# Substitutions in a minibinder against an iron-molybdenum cofactor biosynthesis domain protein

Target sequence: MIKRILIPISGDDVAPRFDLATEVLVILISRNNEIEEERTVVLPGASAEKLCHLILTENIHILICGAIEDEFYQFLKWKKVTIFDSVISSWQNAFDCYLNNTLSPGAILYPRIVENTPYQF

Starting binder sequence: NKVFDFDKMSLEEIREALRPYLKDYPEILDEVVATFKEVGGIYPEEEVMKIIEHLIAMYEVRQ

Structure prediction before any mutation:
């Protein structure tokens, strides 16, 4: 089955606030988790209501996001959207974890410096 | 480039190091400290600040 994924973003990161995001990534994947389509949608302004509408009109199955108010979370759950909320990560790492079935709500995925590695200045 | 080594810091050391980043949100300092102690590791200040921004965002939406 084709899955449709939406990720509110801020630069390379999952947007910290669902309600304040002005850019979203829409990714379509095949049954084999191959990317069929990837596009960025720039919103005219931040609006949780308009973002929920976009999620429904794009037939999004999976939302990967940062902090989201309970009202919108419950609405999207009622509409059968699968939600990975409170994700603290680059969007690329979050998406890779989703594809590998290792993404959980509340994940913190920023890389850390390995001990004994020289600093980069 | 400032880095934080949370594996080598006590909870009190982490609290005092992070307090300046949460002066507008002192009520979540203990939660943030606990988060970084659990995660552990060595992070550049930039990534610490990104994580703190998200933790503030989570607090704000719960209000």
């Amino acid at each position: 089955m084709i899955k449709r994924i939406l990720i509110p973003i801020s630069g390379d990161d999952v947007a910290p606030r669902f309600d304040l995001a002005t850019e979203v990534l829409v990714i379509l994947i095949s049954r084999n988790n191959e990317i069929e389509e990837e596009r960025t949608v720039v919103l005219p302004g931040a609006s949780a209501e308009k973002l929920c509408h976009l999620i429904l009109t794009e037939n999004i199955h999976i939302l990967i996001c940062g902090a989201i108010e309970d009202e919108f979370y419950q609405f999207l759950k009622w509409k059968k959207v699968t939600i990975f909320d409170s994700v603290i990560s680059s969007w690329q790492n979050a998406f890779d974890c989703y594809l590998n079935n290792t993404l959980s709500p509340g994940a913190i995925l920023y890389p850390r410096i390995v001990e004994n590695t020289p600093y980069q200045f | 480039n400032k880095v934080f080594d949370f594996d080598k810091m006590s909870l009190e050391e982490i609290r005092e190091a992070l307090r300046p980043y949460l002066k507008d949100y002192p009520e979540i300092l203990d939660e943030v400290v606990a988060t970084f102690k659990e995660v552990g590791g060595i992070y550049p200040e930039e990534e610490v600040m990104k994580i703190i921004e998200h933790l503030i965002a989570m607090y704000e939406v719960r209000q």

The target is a dinitrogenase iron-molybdenum cofactor biosynthesis domain-containing protein from Desulfobacterales, and the binder is a 63-residue minibinder. All structures and binding outcomes here are computed predictions, not experimental measurements.

The site is built from target loops: D13 to R17, A67 to E69, S86 to I88, and parts of the stretch from G106 to I113. The binder lays helix 3 across these loops, while its helix 2 and strand 2 meet the target around R112 and I113.

Each design is made from, and compared with, the best sequence so far, called the parent sequence.

## Design 1: A57V+V61S

What happens when A57V+V61S enlarges one side chain on helix 3 and makes another small and polar?

Prediction: The design ranks far worse than the starting sequence, which remains the parent.

Binder A57 rests against target P16 and R17, and binder V61 sits among target R17, A67, I68 and E69. With both changed, the binder cannot be placed reliably. Valine may crowd position 57, or serine may offer too little nonpolar surface at 61.

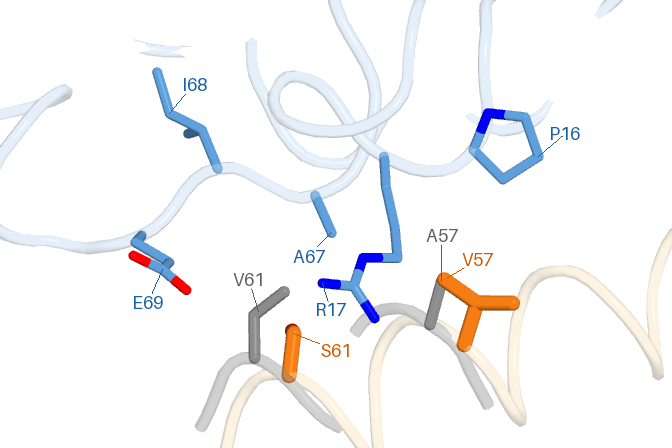
A57V+V61S, with old side chains in gray, new ones in orange, and target P16, R17, A67, I68 and E69 in blue. These views use one predicted model apiece and draw its polar contacts as dashes; the text follows the consensus of the predictions, so the two can differ.

## Design 2: V39Y+H54W

How does the site respond to the large aromatic rings of V39Y+H54W?

Prediction: Predicted affinity decreases sharply, and neither substitution is kept.

In the parent, V39 on helix 2 hydrogen bonds through its backbone to target R112. On helix 3, H54 hydrogen bonds to the backbone of target V14 and lies against P16 and I88. No dependable complex emerges for the variant. Tryptophan may not fit where histidine does, although the tyrosine could also be responsible.

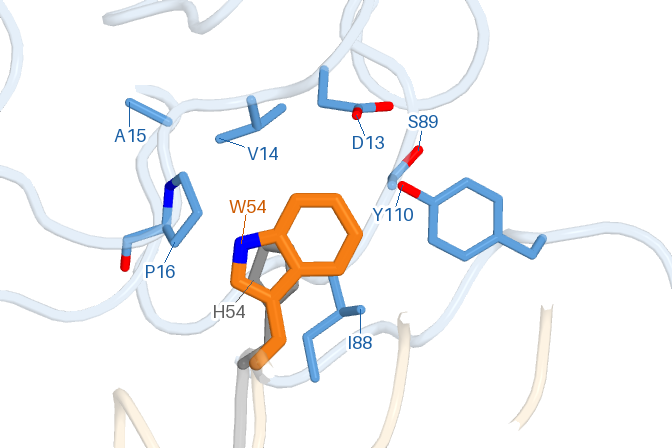
H54W with target D13 to P16, I88 and Y110.

## Design 3: N1L

Does N1L, which makes the binder's first residue hydrophobic, matter?

Prediction: The ranking is essentially unchanged, so the parent sequence stays.

Neither asparagine nor leucine at this loop position keeps a lasting contact with the target, which probably explains the indifference.

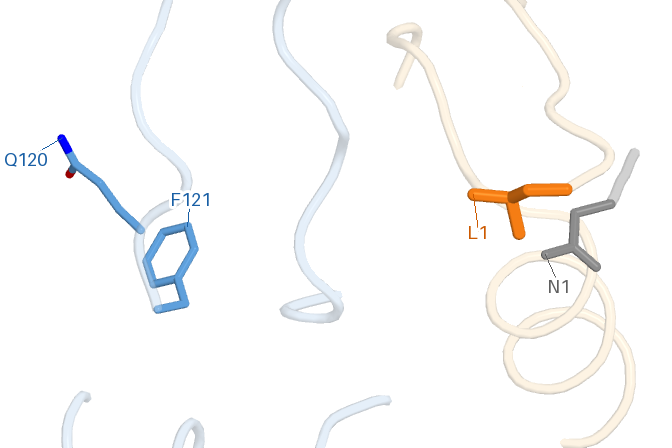
N1L with target Q120 and F121.

## Design 4: K50L+V61M

What does K50L+V61M do by removing a charge and lengthening a nonpolar side chain on helix 3?

Prediction: Predicted affinity stays about level, and the pair is not carried forward.

Leucine keeps the contacts of binder K50 with target D13 and Y110, but gives up the salt bridge to D13. Methionine touches the same target residues as V61. Elsewhere, binder Y43 and M58 pick up target Y110 and I88 respectively, while V39 loses its hydrogen bond to target R112 and I42 lets go of target I113. The salt bridge seems dispensable here, though gains and losses may cancel.

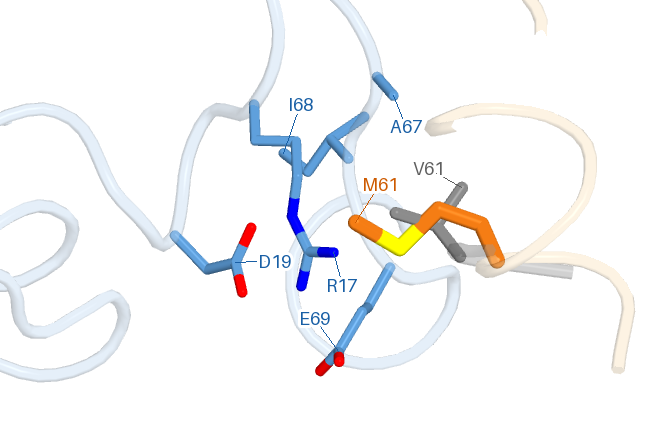
V61M with target R17, D19, A67, I68 and E69.

## Design 5: I51W

What comes of I51W, a much bulkier hydrophobic residue within helix 3?

Prediction: This is a far poorer predicted binder, and it is set aside.

Binder I51 nestles against target I88, I108 and Y110, a hydrophobic patch well matched to a branched aliphatic side chain. With tryptophan, the binder's position becomes uncertain, plausibly because the rigid ring is too large for that space.

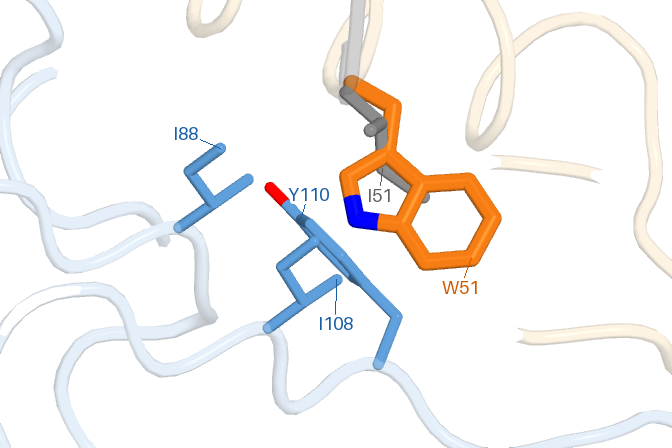
I51W with target I88, I108 and Y110.

## Design 6: I42E+V61A

How does I42E+V61A fare, with an acid on strand 2 and a shorter side chain on helix 3?

Prediction: The pair is predicted to diminish binding greatly, leaving the parent sequence in place.

Binder I42 touches target I113 and shares a backbone hydrogen bond with it. The variant has no well-defined binding mode. Glutamate may suit that nonpolar neighbour poorly, or alanine may fail to fill the space V61 occupies.

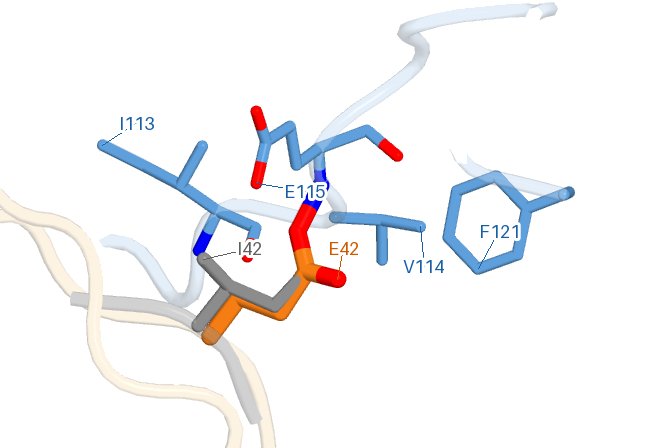
I42E with target I113, V114, E115 and F121.

## Design 7: M58A

What if M58A trims a long helix 3 side chain to a methyl group?

Prediction: It ranks about the same as the parent sequence and is not adopted.

Methionine leans on target S86, whereas alanine only grazes target A67. Binder Y43 gains contact with target Y110 and a hydrogen bond to its backbone, while the links from V39 to target R112 and from I42 to target I113 disappear. The methionine's bulk appears not to be essential.

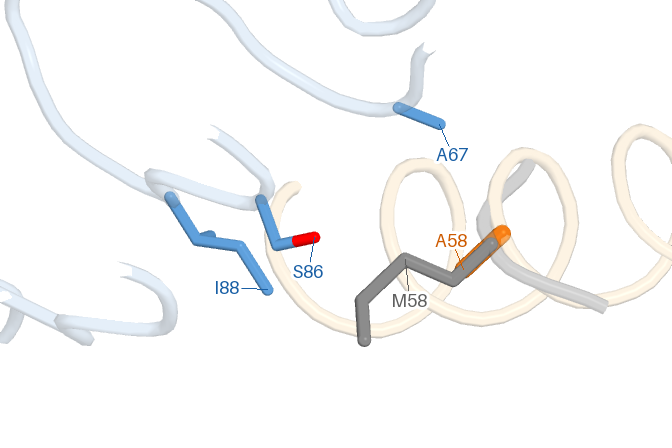
M58A with target A67, S86 and I88.

## Design 8: V61A

What does V61A do on its own?

Prediction: Predicted affinity decreases steeply, so valine stays.

In place of valine's fit against target R17, A67, I68 and E69, there is no trustworthy bound arrangement. This substitution alone could account for design 6, which leaves I42E unjudged. Since methionine is tolerated in design 4, while designs with alanine or serine fall far behind, position 61 seems to need enough nonpolar bulk.

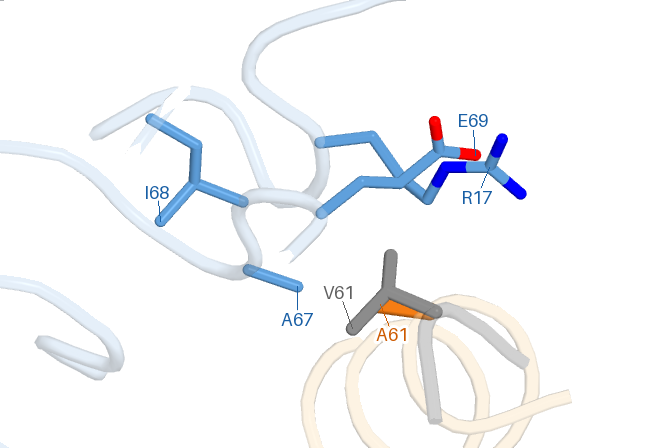
V61A with target R17, A67, I68 and E69.

## Design 9: I51S

How does a small polar residue, introduced by I51S, compare with isoleucine?

Prediction: The design ranks far worse and is dropped.

The binder no longer settles convincingly on the target. Serine presumably cannot cover target I88, I108 and Y110 as isoleucine does. Together with I51W, this suggests a need for a hydrophobic side chain of moderate size.

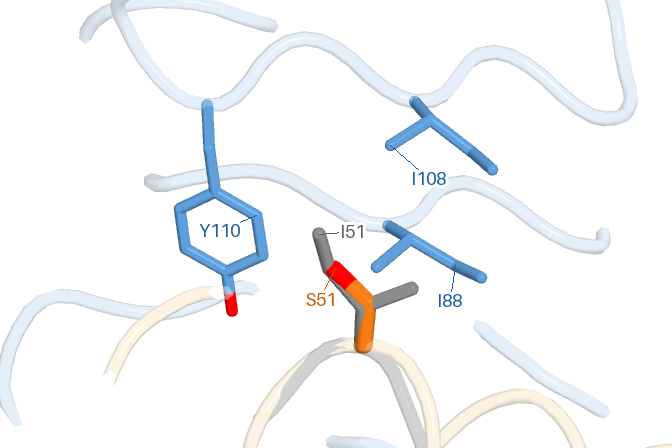
I51S with target I88, I108 and Y110.

## Design 10: V39Q+M58R

What follows when V39Q+M58R replaces nonpolar side chains with hydrogen bond donors?

Prediction: Predicted affinity increases, and this design becomes the parent sequence.

Where valine bonds through its backbone to target R112, Q39 touches target I108 and hydrogen bonds to its backbone. R58 keeps methionine's contact with target S86 and adds hydrogen bonds to the backbones of target S86 and G106. Loops often leave backbone carbonyls exposed, so long donors plausibly suit this surface. Neither substitution is tried alone, so the credit cannot be divided.

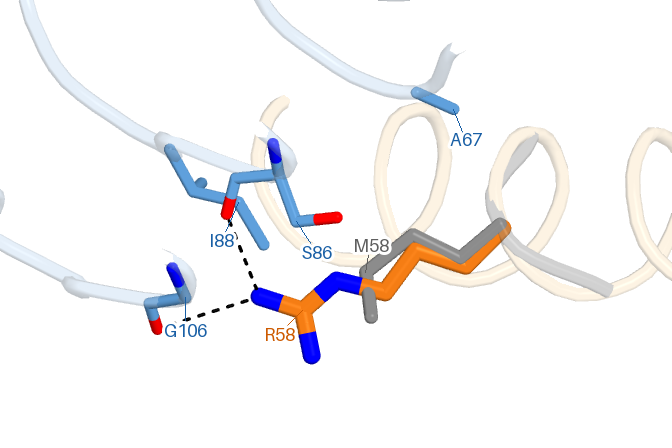
M58R with target A67, S86, I88 and G106.

## Design 11: K50N+H54V

Where does K50N+H54V, shortening two helix 3 side chains, leave the new parent?

Prediction: The result is a much poorer predicted binder, and the parent sequence stands.

Asparagine cannot form the salt bridge of K50 with target D13, and valine cannot make the side-chain hydrogen bond of H54 to target V14. No reliable placement is found. Because design 4 tolerates losing the salt bridge, H54V is the likelier cause, though it is not isolated.

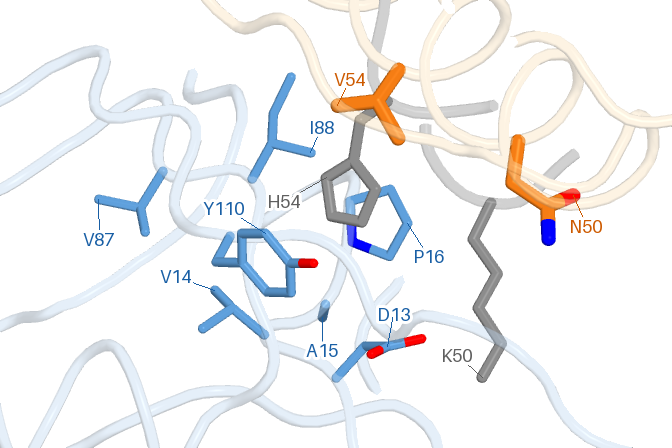
K50N+H54V with target D13 to P16, I88 and Y110.

## Design 12: E47I

What is the effect of E47I, exchanging an acid for a branched hydrocarbon on helix 3?

Prediction: E47I is predicted to boost binding, and it joins V39Q+M58R in the parent sequence.

Both residues lie against target Y110, so the contacts alone do not explain the gain. One reasonable inference is that isoleucine makes a better partner for the aromatic ring than a carboxylate, which prefers water.

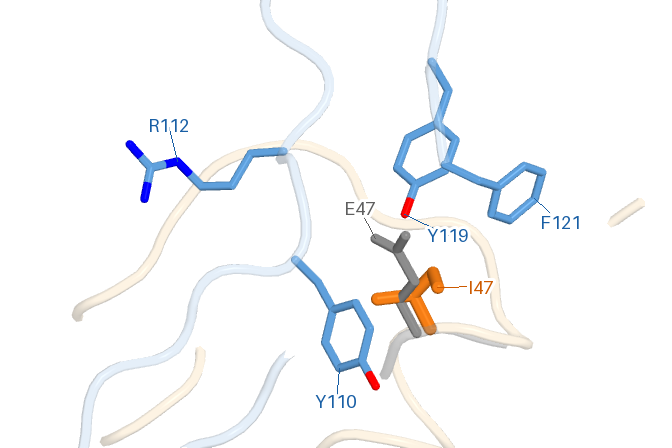
E47I with target Y110, R112, Y119 and F121.

## Design 13: I42V+H54I

How does I42V+H54I rank, with branched aliphatic residues at both positions?

Prediction: It ranks far worse than the parent sequence and is discarded.

V42 preserves the contacts with target I113. I54 still touches target P16 and I88, but the hydrogen bond to V14 is gone. Binder Y43, K50 and E53 also lose their packing against target Y110, D13 and P16 respectively, and new contacts from binder V3, Q39 and R58 evidently do not compensate. Histidine's hydrogen bond may help seat helix 3.

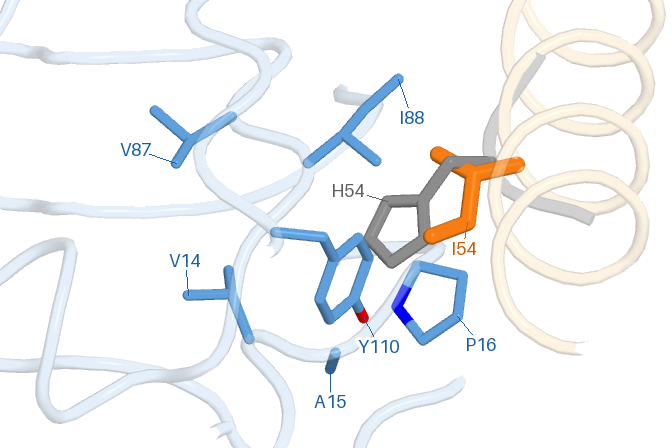
H54I with target V14, A15, P16, I88 and Y110.

## Design 14: H54E+V61M

What about H54E+V61M, which puts an acid at 54 and methionine at 61?

Prediction: A large decrease in predicted affinity follows, and the parent is retained.

M61 keeps valine's contacts. E54 stays against target P16 and I88 but lacks the bond to V14, perhaps because a carboxylate cannot donate to a backbone carbonyl. Binder Q39 regains a hydrogen bond to target I108, yet K50 packing against target D13 is lost, and E53 and A57 part from target P16. As V61M is tolerated in design 4, suspicion falls on H54E.

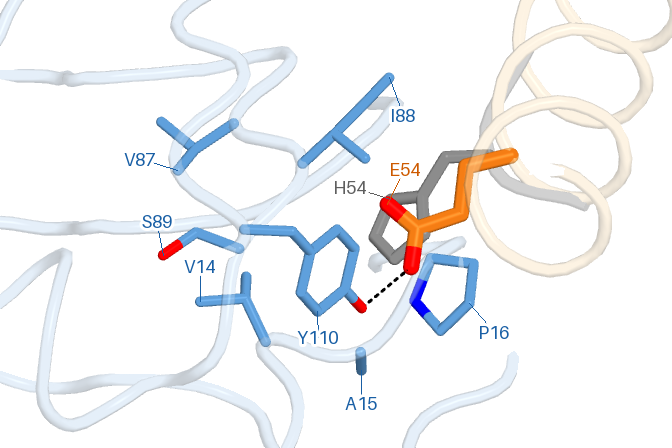
H54E with target V14, A15, P16, I88 and S89.

## Design 15: I42F+E60K

What happens when I42F+E60K adds a ring to strand 2 and reverses a charge on helix 3?

Prediction: The design is a poorer predicted binder and is not kept.

F42 maintains the backbone bond and contact with target I113. Binder E60 forms a salt bridge with target R17, whereas K60 puts a positive charge beside that arginine. Repulsion is the likely explanation, though the phenylalanine may contribute.

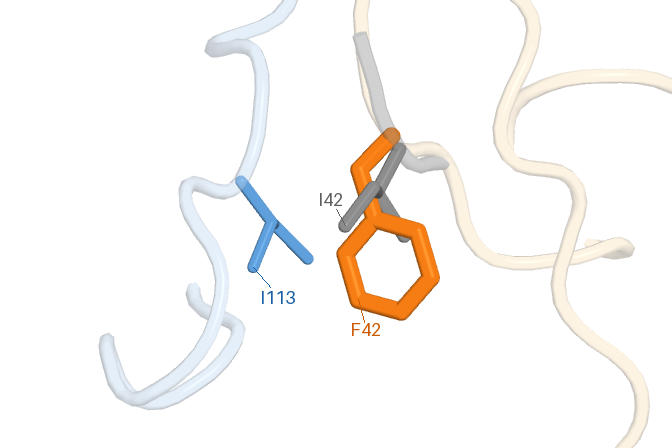
I42F with target I113.

## Design 16: E38K+I42K

How do the lysines of E38K+I42K, on helix 2 and strand 2, affect the design?

Prediction: It ranks better and becomes the parent sequence.

Position 38 has no persistent target contact before or after. K42 keeps isoleucine's backbone bond and contact with target I113, while binder V3 gains contact with target I113 and Q39 with target R112. The gain might reflect these additions or the more positive overall charge, and cannot be assigned to either lysine.

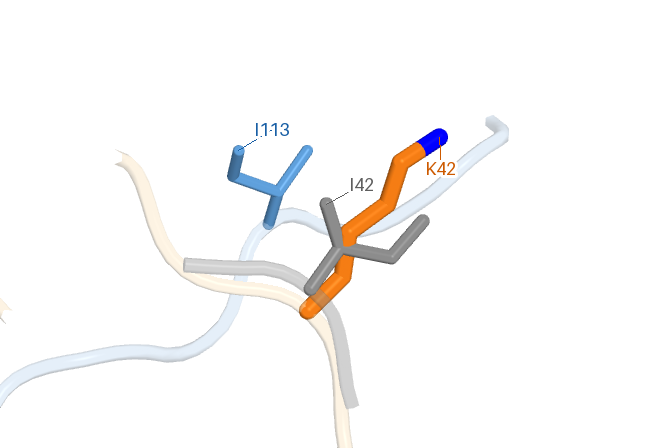
I42K with target I113.

## The final design

Design 16 is the best overall. It carries E38K+V39Q+I42K+E47I+M58R, ranks far better than the starting sequence, and has a confidently predicted interface.

Final binder sequence: NKVFDFDKMSLEEIREALRPYLKDYPEILDEVVATFKKQGGKYPEEIVMKIIEHLIARYEVRQ

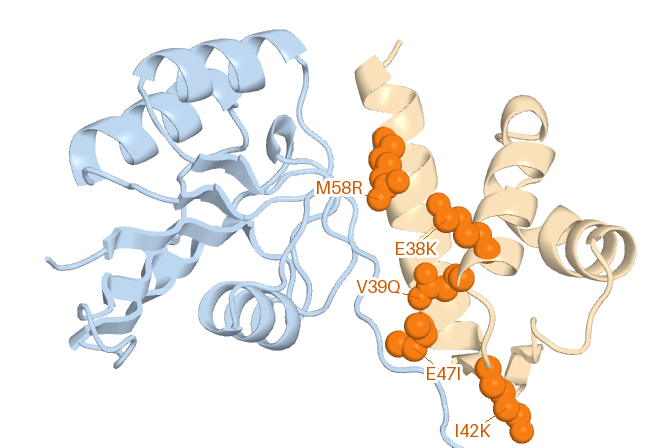
The final complex, with the target in pale blue, the binder in pale orange, and side chains that differ from the start as orange spheres.

## What this target wants from a binder

The predictions favor a helix anchored by binder positions 51, 54 and 61. Position 51 suits a medium hydrophobic residue against target I88, I108 and Y110. Position 61 suits valine, and apparently methionine, between target R17 and the A67 to E69 loop. At 54 they favor histidine, bonded to the backbone of target V14: every design replacing it ranks far worse, although each includes a second substitution.

Around this core, they favor isoleucine at 47 against target Y110, glutamine at 39 together with arginine at 58 as long polar side chains along the loops, and probably an acid at 60 facing target R17. Position 42 keeps its backbone pairing with target I113 with several different side chains, and lysine there ranks better in combination with K38.

The predictions argue against tryptophan or serine at 51, small side chains at 61, losing the hydrogen bond at 54 and, probably, a positive charge at 60.